The target is an Hpt domain-containing protein from Arthrobacter, possibly one domain of a longer chain. Its binding site is mostly helical, with a hydrophobic patch bordered by charged side chains and a short stretch of loop.

Target sequence: MRSDFDDPAVVSRFAHDFCSTLEGKIDRLDVRLQGGDAMGAADAVLSVTTSSAMVGAVRLTQASLRMQRLIAADDLDDALISLALLRACAADTVTELERVYPKGSTGAAP

Starting design, a 79-residue minibinder: SERRRLVRQLLDVVEPVLRAAGKERLLAHVREALAHVAAKQDSDDVLDDIQRFFANAPPPIREQVDRLVRAIKEAARND

Backbone model:
Amino acid sequence: MRSDFDDPAVVSRFAHDFCSTLEGKIDRLDVRLQGGDAMGAADAVLSVTTSSAMVGAVRLTQASLRMQRLIAADDLDDALISLALLRACAADTVTELERVYPKGSTGAAP
Amino acid sequence: SERRRLVRQLLDVVEPVLRAAGKERLLAHVREALAHVAAKQDSDDVLDDIQRFFANAPPPIREQVDRLVRAIKEAARND
Repeated sequence: MRSDFDDPAVVSRFAHDFCSTLEGKIDRLDVRLQGGDAMGAADAVLSVTTSSAMVGAVRLTQASLRMQRLIAADDLDDALISLALLRACAADTVTELERVYPKGSTGAAP
Repeated sequence: SERRRLVRQLLDVVEPVLRAAGKERLLAHVREALAHVAAKQDSDDVLDDIQRFFANAPPPIREQVDRLVRAIKEAARND
């Protein structure tokens, strides 16, 4: 029996929603780090970790876990410095997902 | 609290589904994320992502997830 989570149309739709929201998630993380809001930054990076794990983006999941550790240690200056690496990983991930799930193949088809 | 109770119910719904699908690493991340939701109020993005992930689950599961996500958000606003 095929799992609902293995349906290509379902995975493609989730991947496109992920790609369209990922920059906003990282922007919220950025704002909270700049403001010294460690608890808010922890919540923002958790969203990146969870959604990247759901779409199967292992590299981005690992990068976000490293960010979580910096924030948990209250190393917010180091977390902010590392944000450029997270953004680069996120950009690579979006490029890969859009290649694998071209927009013409979304669950929007009948 | 009501938020913590509802988060526990959400985990009780999604955990057996993810385990049955063989998604143990994802379940570990979801369990950790929901523990943070239970402890904190500013986690709407995590709840939205869970809801979207289960959007095509069988209707009884999807409807329970939808109801619990909505209830957790309401409970968080009232805390």

All structures and outcomes here are model predictions, so experiments might show different binding effects.

At the start, the binder's second and third helices supply most contacts, covering target F5, F14, L46, A53 and M54, and binder aspartates pair with target K25, R28 and R32. Substitutions always refer to the binder. Each design is compared with the working design, the best so far.

## Design 1: K40P

With K40P, computed binding goes down sharply. Binder K40 lies in a loop without lasting target contact, yet the proline variant cannot be placed reliably. Lost contacts do not explain this; proline may restrict the turn between the second and third helices.

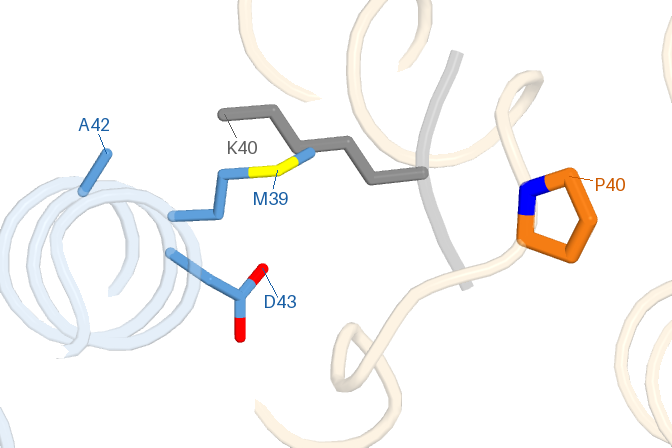
Binder K40P near target M39, A42 and D43, with the old side chain gray, the new one orange and target residues blue. Only one of the repeated predictions is pictured each time, with dashes for its possible hydrogen bonds; the description keeps to bonds found in a majority of the models.

## Design 2: K23L

K23L ranks lower than the starting design. The loop lysine rests against target F5, whereas leucine leaves the binding mode uncertain. Lysine's long chain and charged tip may suit this spot near target D6 better than a branched hydrocarbon does.

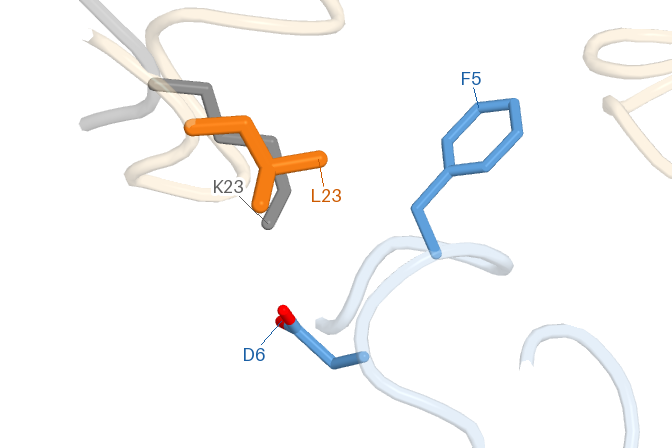
Binder K23L beside target F5 and D6.

## Design 3: E32Y

Predicted affinity increases with E32Y, which becomes the working design. In the second helix, glutamate only grazes target Q68, while tyrosine lies against target L46. The ring probably helps by covering hydrophobic surface that a carboxylate suits poorly.

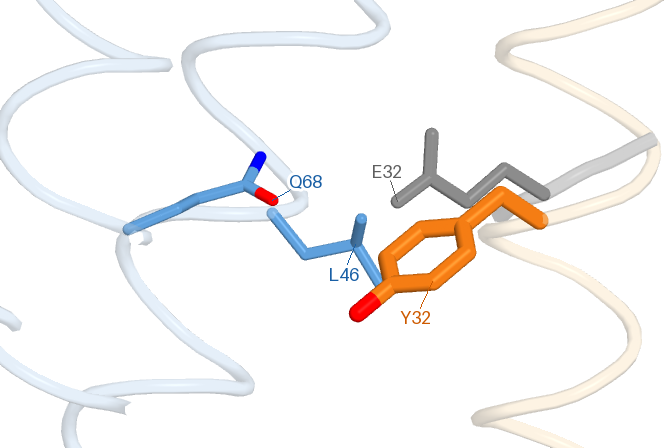
Binder E32Y with target L46 and Q68.

## Design 4: D49S

D49S lowers computed binding and is set aside. In the third helix, aspartate forms a salt bridge with target K25, hydrogen bonds to target S47 and contacts target S51 and M54. The smaller, neutral serine makes only glancing contacts, and binder V46 also loses target S47. These losses plausibly matter in this sequence context.

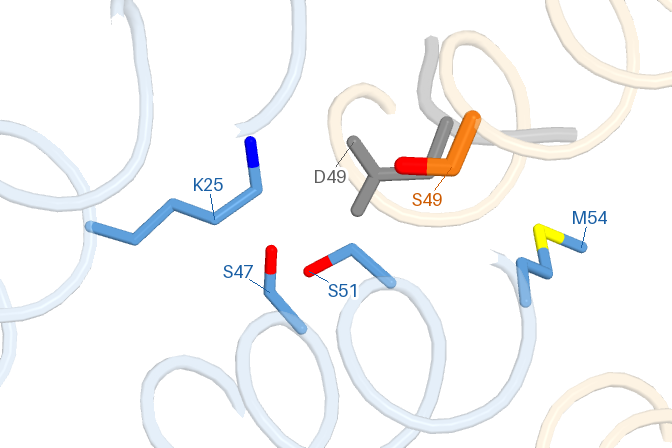
Binder D49S among target K25, S47, S51 and M54.

## Design 5: K23L/V46N/F53M

K23L/V46N/F53M ranks far lower, and its placement is uncertain. In the working design, binder K23 brushes target F5, binder V46 meets target L46 and S47, and binder F53 spans target F5, F14 and M54. A polar amide and the loss of a ring could both disturb hydrophobic packing, but their effects cannot be separated.

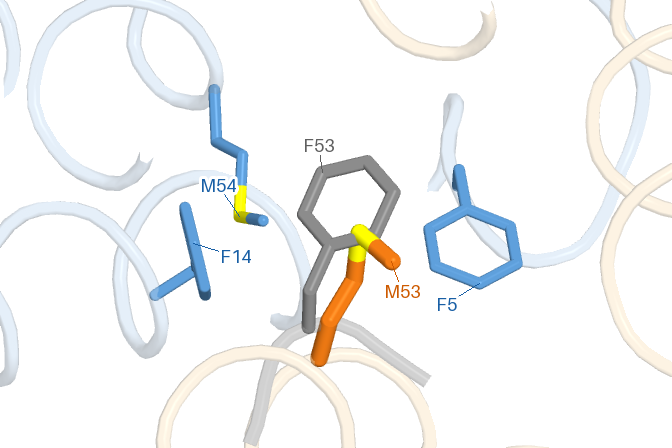
Binder F53M with target F5, F14 and M54.

## Design 6: V17M/A20Q/F53L

Predicted affinity decreases greatly with V17M/A20Q/F53L. In the first helix, methionine touches target F5 less than valine did, and glutamine only skims target M1. Binder L53 keeps phenylalanine's partners. Binder L18 and A21 gain target F5, but binder I50 loses target M54 and binder D49 loses target S51. The packing seems to rearrange unfavorably, with no single cause identifiable.

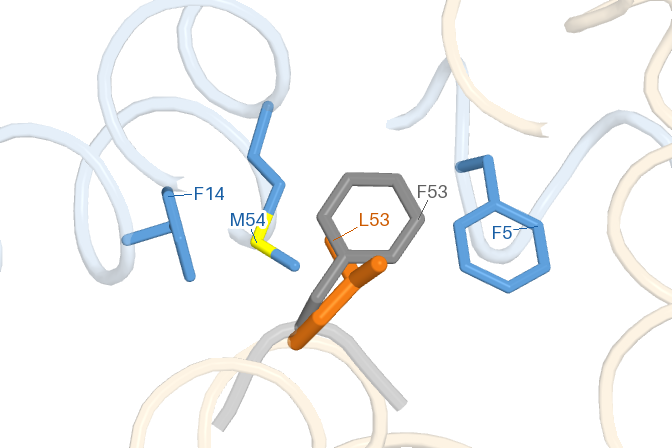
Binder F53L against target F5, F14 and M54.

## Design 7: D49T

D49T sends computed binding steeply down. No dependable complex is predicted to replace the one in which aspartate bonds to target K25 and S47. Threonine removes the charge, as serine does, but also branches next to the backbone, which may strain the helix or crowd the interface.

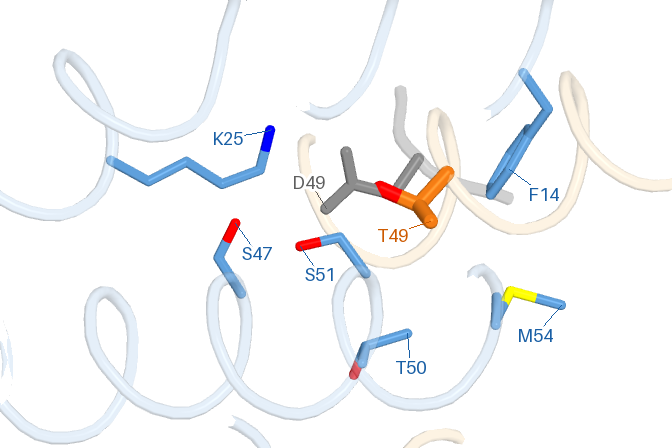
Binder D49T near target K25, S47, T50, S51 and M54.

## Design 8: R25E/S43G/V46I

R25E/S43G/V46I ranks much higher and becomes the working design. Binder position 25 stays clear of the target before and after. Where the loop serine only brushed target D43, glycine makes a backbone hydrogen bond to it, and binder H36 gains a hydrogen bond to the same residue. Isoleucine keeps valine's contacts with target L46 and S47 while adding a carbon. A more adaptable loop and fuller packing could both contribute, though no substitution is isolated.

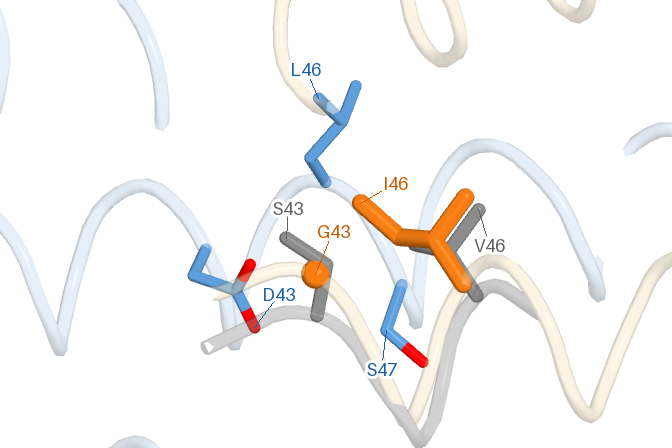
Binder V46I and S43G with target D43, L46 and S47.

## Design 9: A33N/F54W

For A33N/F54W, predicted affinity decreases markedly. Binder A33 had fitted against target L46 and binder F54 against target F5; the variant has no trustworthy placement. Both replacements are larger, and asparagine is polar, so either might disrupt a close hydrophobic fit.

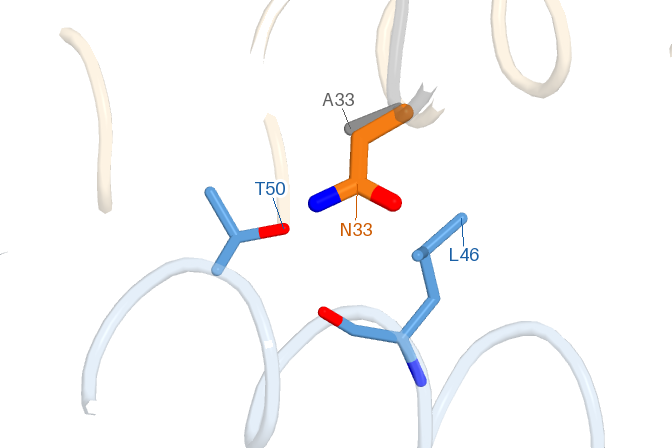
Binder A33N near target L46 and T50, with the variant laid onto the earlier design's pose.

## Design 10: I46P

Computed binding goes far down with I46P. Unlike isoleucine, proline holds no contact with target L46 or S47. The binder shifts, its A33 leaving target L46 and its H36 leaving target D43. Proline lacks a backbone amide hydrogen and may distort the third helix as well as removing packing.

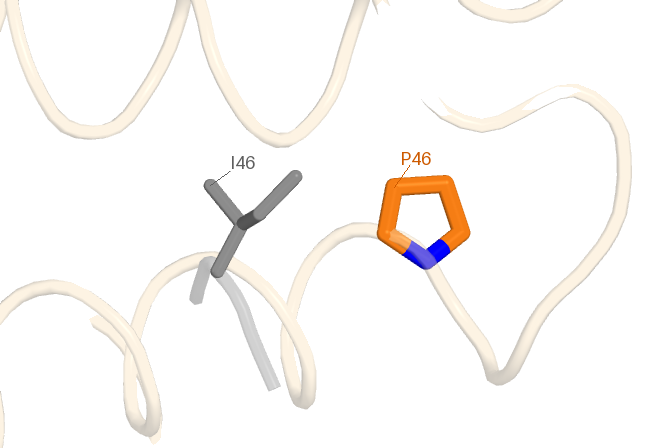
Binder I46P, with the old binder laid onto the new pose and no target residue close enough to draw.

## Design 11: L26F/Y32F/N56R

L26F/Y32F/N56R ranks well below the working design, with the binding mode unresolved. Previously, binder L26 covered target A53 and M54, binder Y32 met target L46, and binder N56 met target V10. Phenylalanine might crowd the first site, or arginine might repel nearby target R13, but the loss of tyrosine's hydroxyl cannot be excluded.

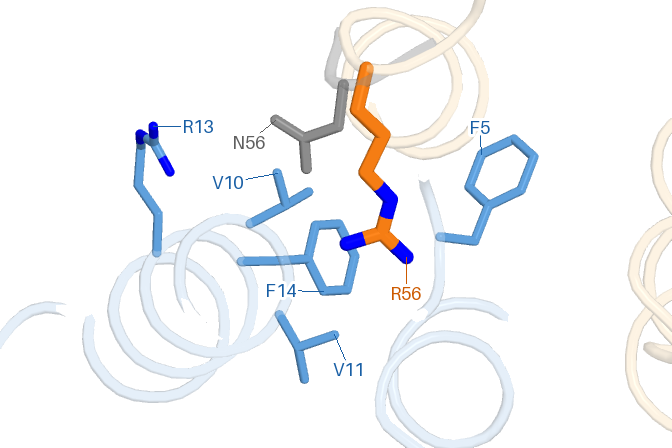
Binder N56R near target V10, R13 and F14.

## Design 12: H36I/I46L

H36I/I46L brings a large decrease in predicted affinity and an unreliable placement. Both original residues contact target L46, and histidine also hydrogen bonds to target D43. An isoleucine side chain cannot make that bond, while leucine changes the shape at binder position 46. Either could be responsible.

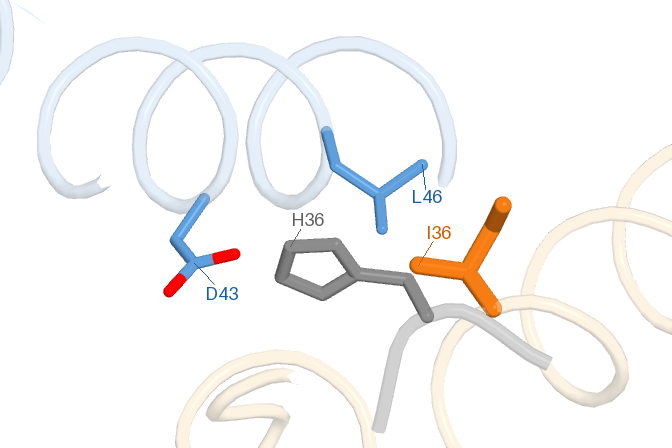
Binder H36I beside target D43 and L46.

## Design 13: K23I/I46R/A57M

With K23I/I46R/A57M, computed binding goes down heavily, and no clear arrangement emerges. Binder K23 had touched target F5, while binder A57 had no stable partner. Replacing binder I46 with arginine puts a long, charged side chain by target L46, a plausible mismatch but not an isolated one.

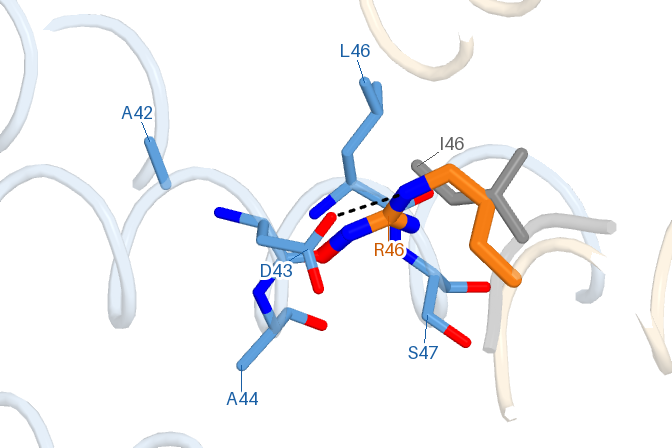
Binder I46R near target D43, L46 and S47.

## Design 14: Y32D/R52M

Y32D/R52M ranks far lower. Aspartate scarcely reaches target L46, which tyrosine covered. Methionine keeps arginine's contacts with target F14 and D17 and removes a positive charge near target K25. Binder N56 gains a hydrogen bond to target R13, but binder G43 loses its bond to target D43. Losing the ring fits the lesson of design 3, although methionine may share the cost.

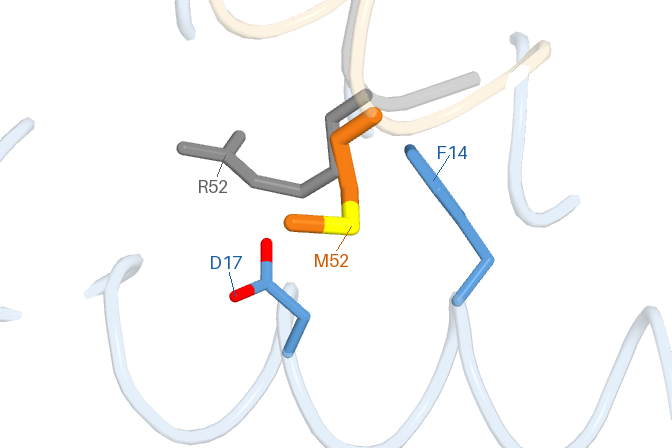
Binder R52M with target F14 and D17.

## Design 15: N56G

N56G increases predicted affinity and is carried forward. Asparagine leans on target V10, whereas glycine only grazes target D4 and V10; meanwhile, binder D49 regains contact with target S51. Less contact can thus accompany a gain, perhaps because glycine lets the loop after the third helix settle more easily.

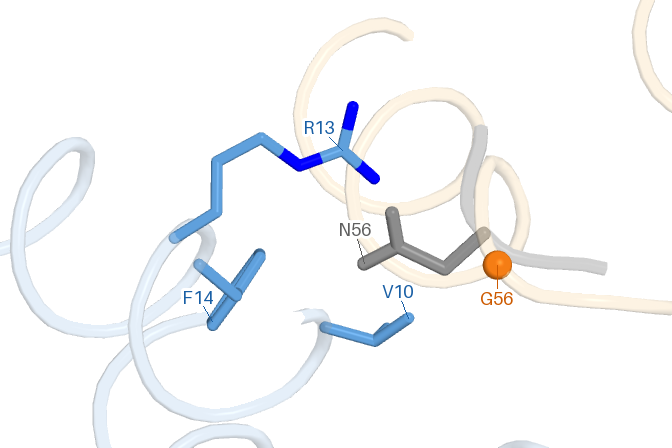
Binder N56G near target V10, R13 and F14.

## Design 16: I46L/F53Y/G56N

Computed binding goes down substantially for I46L/F53Y/G56N. Leucine contacts target T50 instead of target L46 and S47, and binder H36 and G43 lose their hydrogen bonds to target D43. Tyrosine keeps phenylalanine's partners but brings a hydroxyl to a hydrophobic patch. Asparagine returns to target V10, undoing the previous gain. All three may contribute.

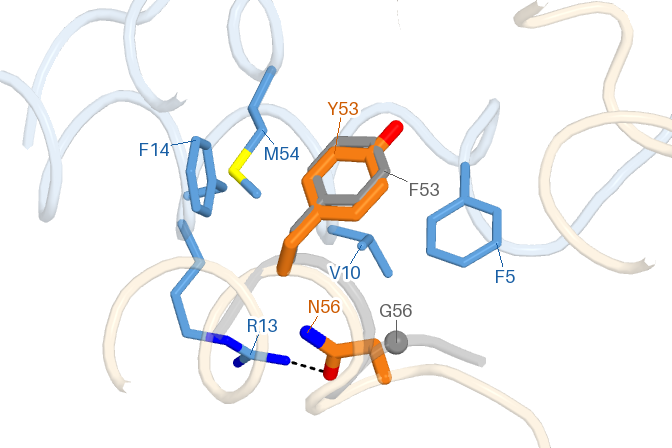
Binder F53Y and G56N with target F5, V10, F14 and M54.

## Design 17: K40N/D49S

K40N/D49S ranks higher and becomes the working design. The loop asparagine lightly touches target M39, where lysine had no lasting contact. Serine again gives up the salt bridge to target K25, which binder D45 pairs with in this complex. Since D49S alone ranks lower in design 4, its effect may depend on K40N or on the substitutions adopted in between. The contacts alone do not explain the gain.

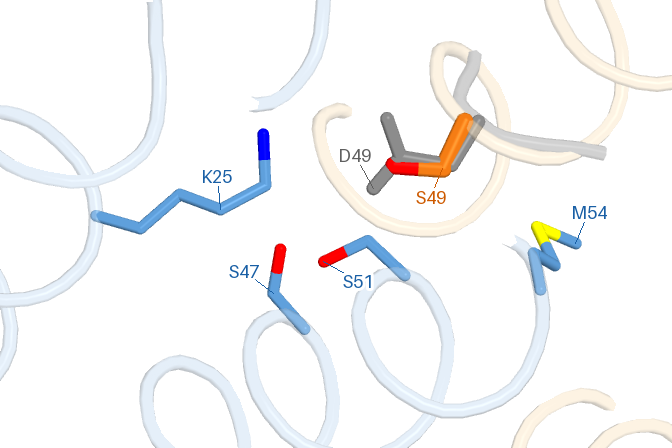
Binder D49S with target K25, S47, S51 and M54.

## Design 18: H36Y

Predicted affinity decreases with H36Y, so histidine stays. Tyrosine still lies against target D43 and L46 but loses histidine's hydrogen bond to the aspartate. This suggests that a well-placed donor matters more here than a larger ring.

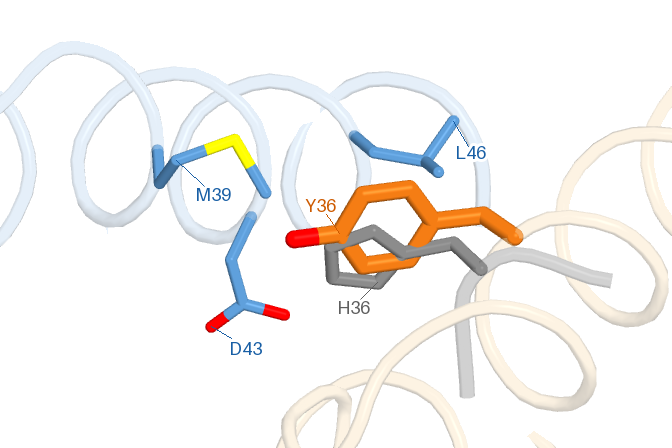
Binder H36Y near target M39, D43 and L46.

## What the predictions favor

Design 17 is the best overall, ranking far higher than the start with a confidently predicted interface. It carries R25E/E32Y/K40N/S43G/V46I/D49S/N56G.

Final sequence: SERRRLVRQLLDVVEPVLRAAGKEELLAHVRYALAHVAANQDGDDILDSIQRFFAGAPPPIREQVDRLVRAIKEAARND

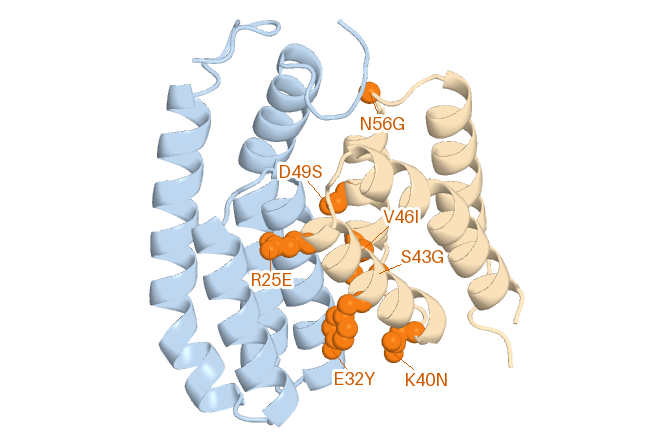
The final complex, with the target pale blue, the binder pale orange and side chains that differ from the start as orange spheres.

The predictions favor hydrophobic cover over two regions. Around target F5, F14 and M54, binder F53 spans the patch, supported by binder V17, L26, I50 and F54, with binder K23 touching target F5 and pairing with target D6. Around target L46, they favor tyrosine at binder position 32 and a branched isoleucine at 46. Replacements of binder L26, F53 and F54 appear only in combinations, so the evidence for keeping them is less direct.

At the polar border, target D43 accepts hydrogen bonds from binder H36 and the backbone of binder G43, while binder D42 and D45 pair with target R32 and K25. Glycine suits binder position 56, and position 49 tolerates serine in the final context. The predictions argue against proline at binder positions 40 and 46, leucine at 23, threonine at 49 and tyrosine at 36, and, more tentatively, against charged or small polar side chains facing target L46.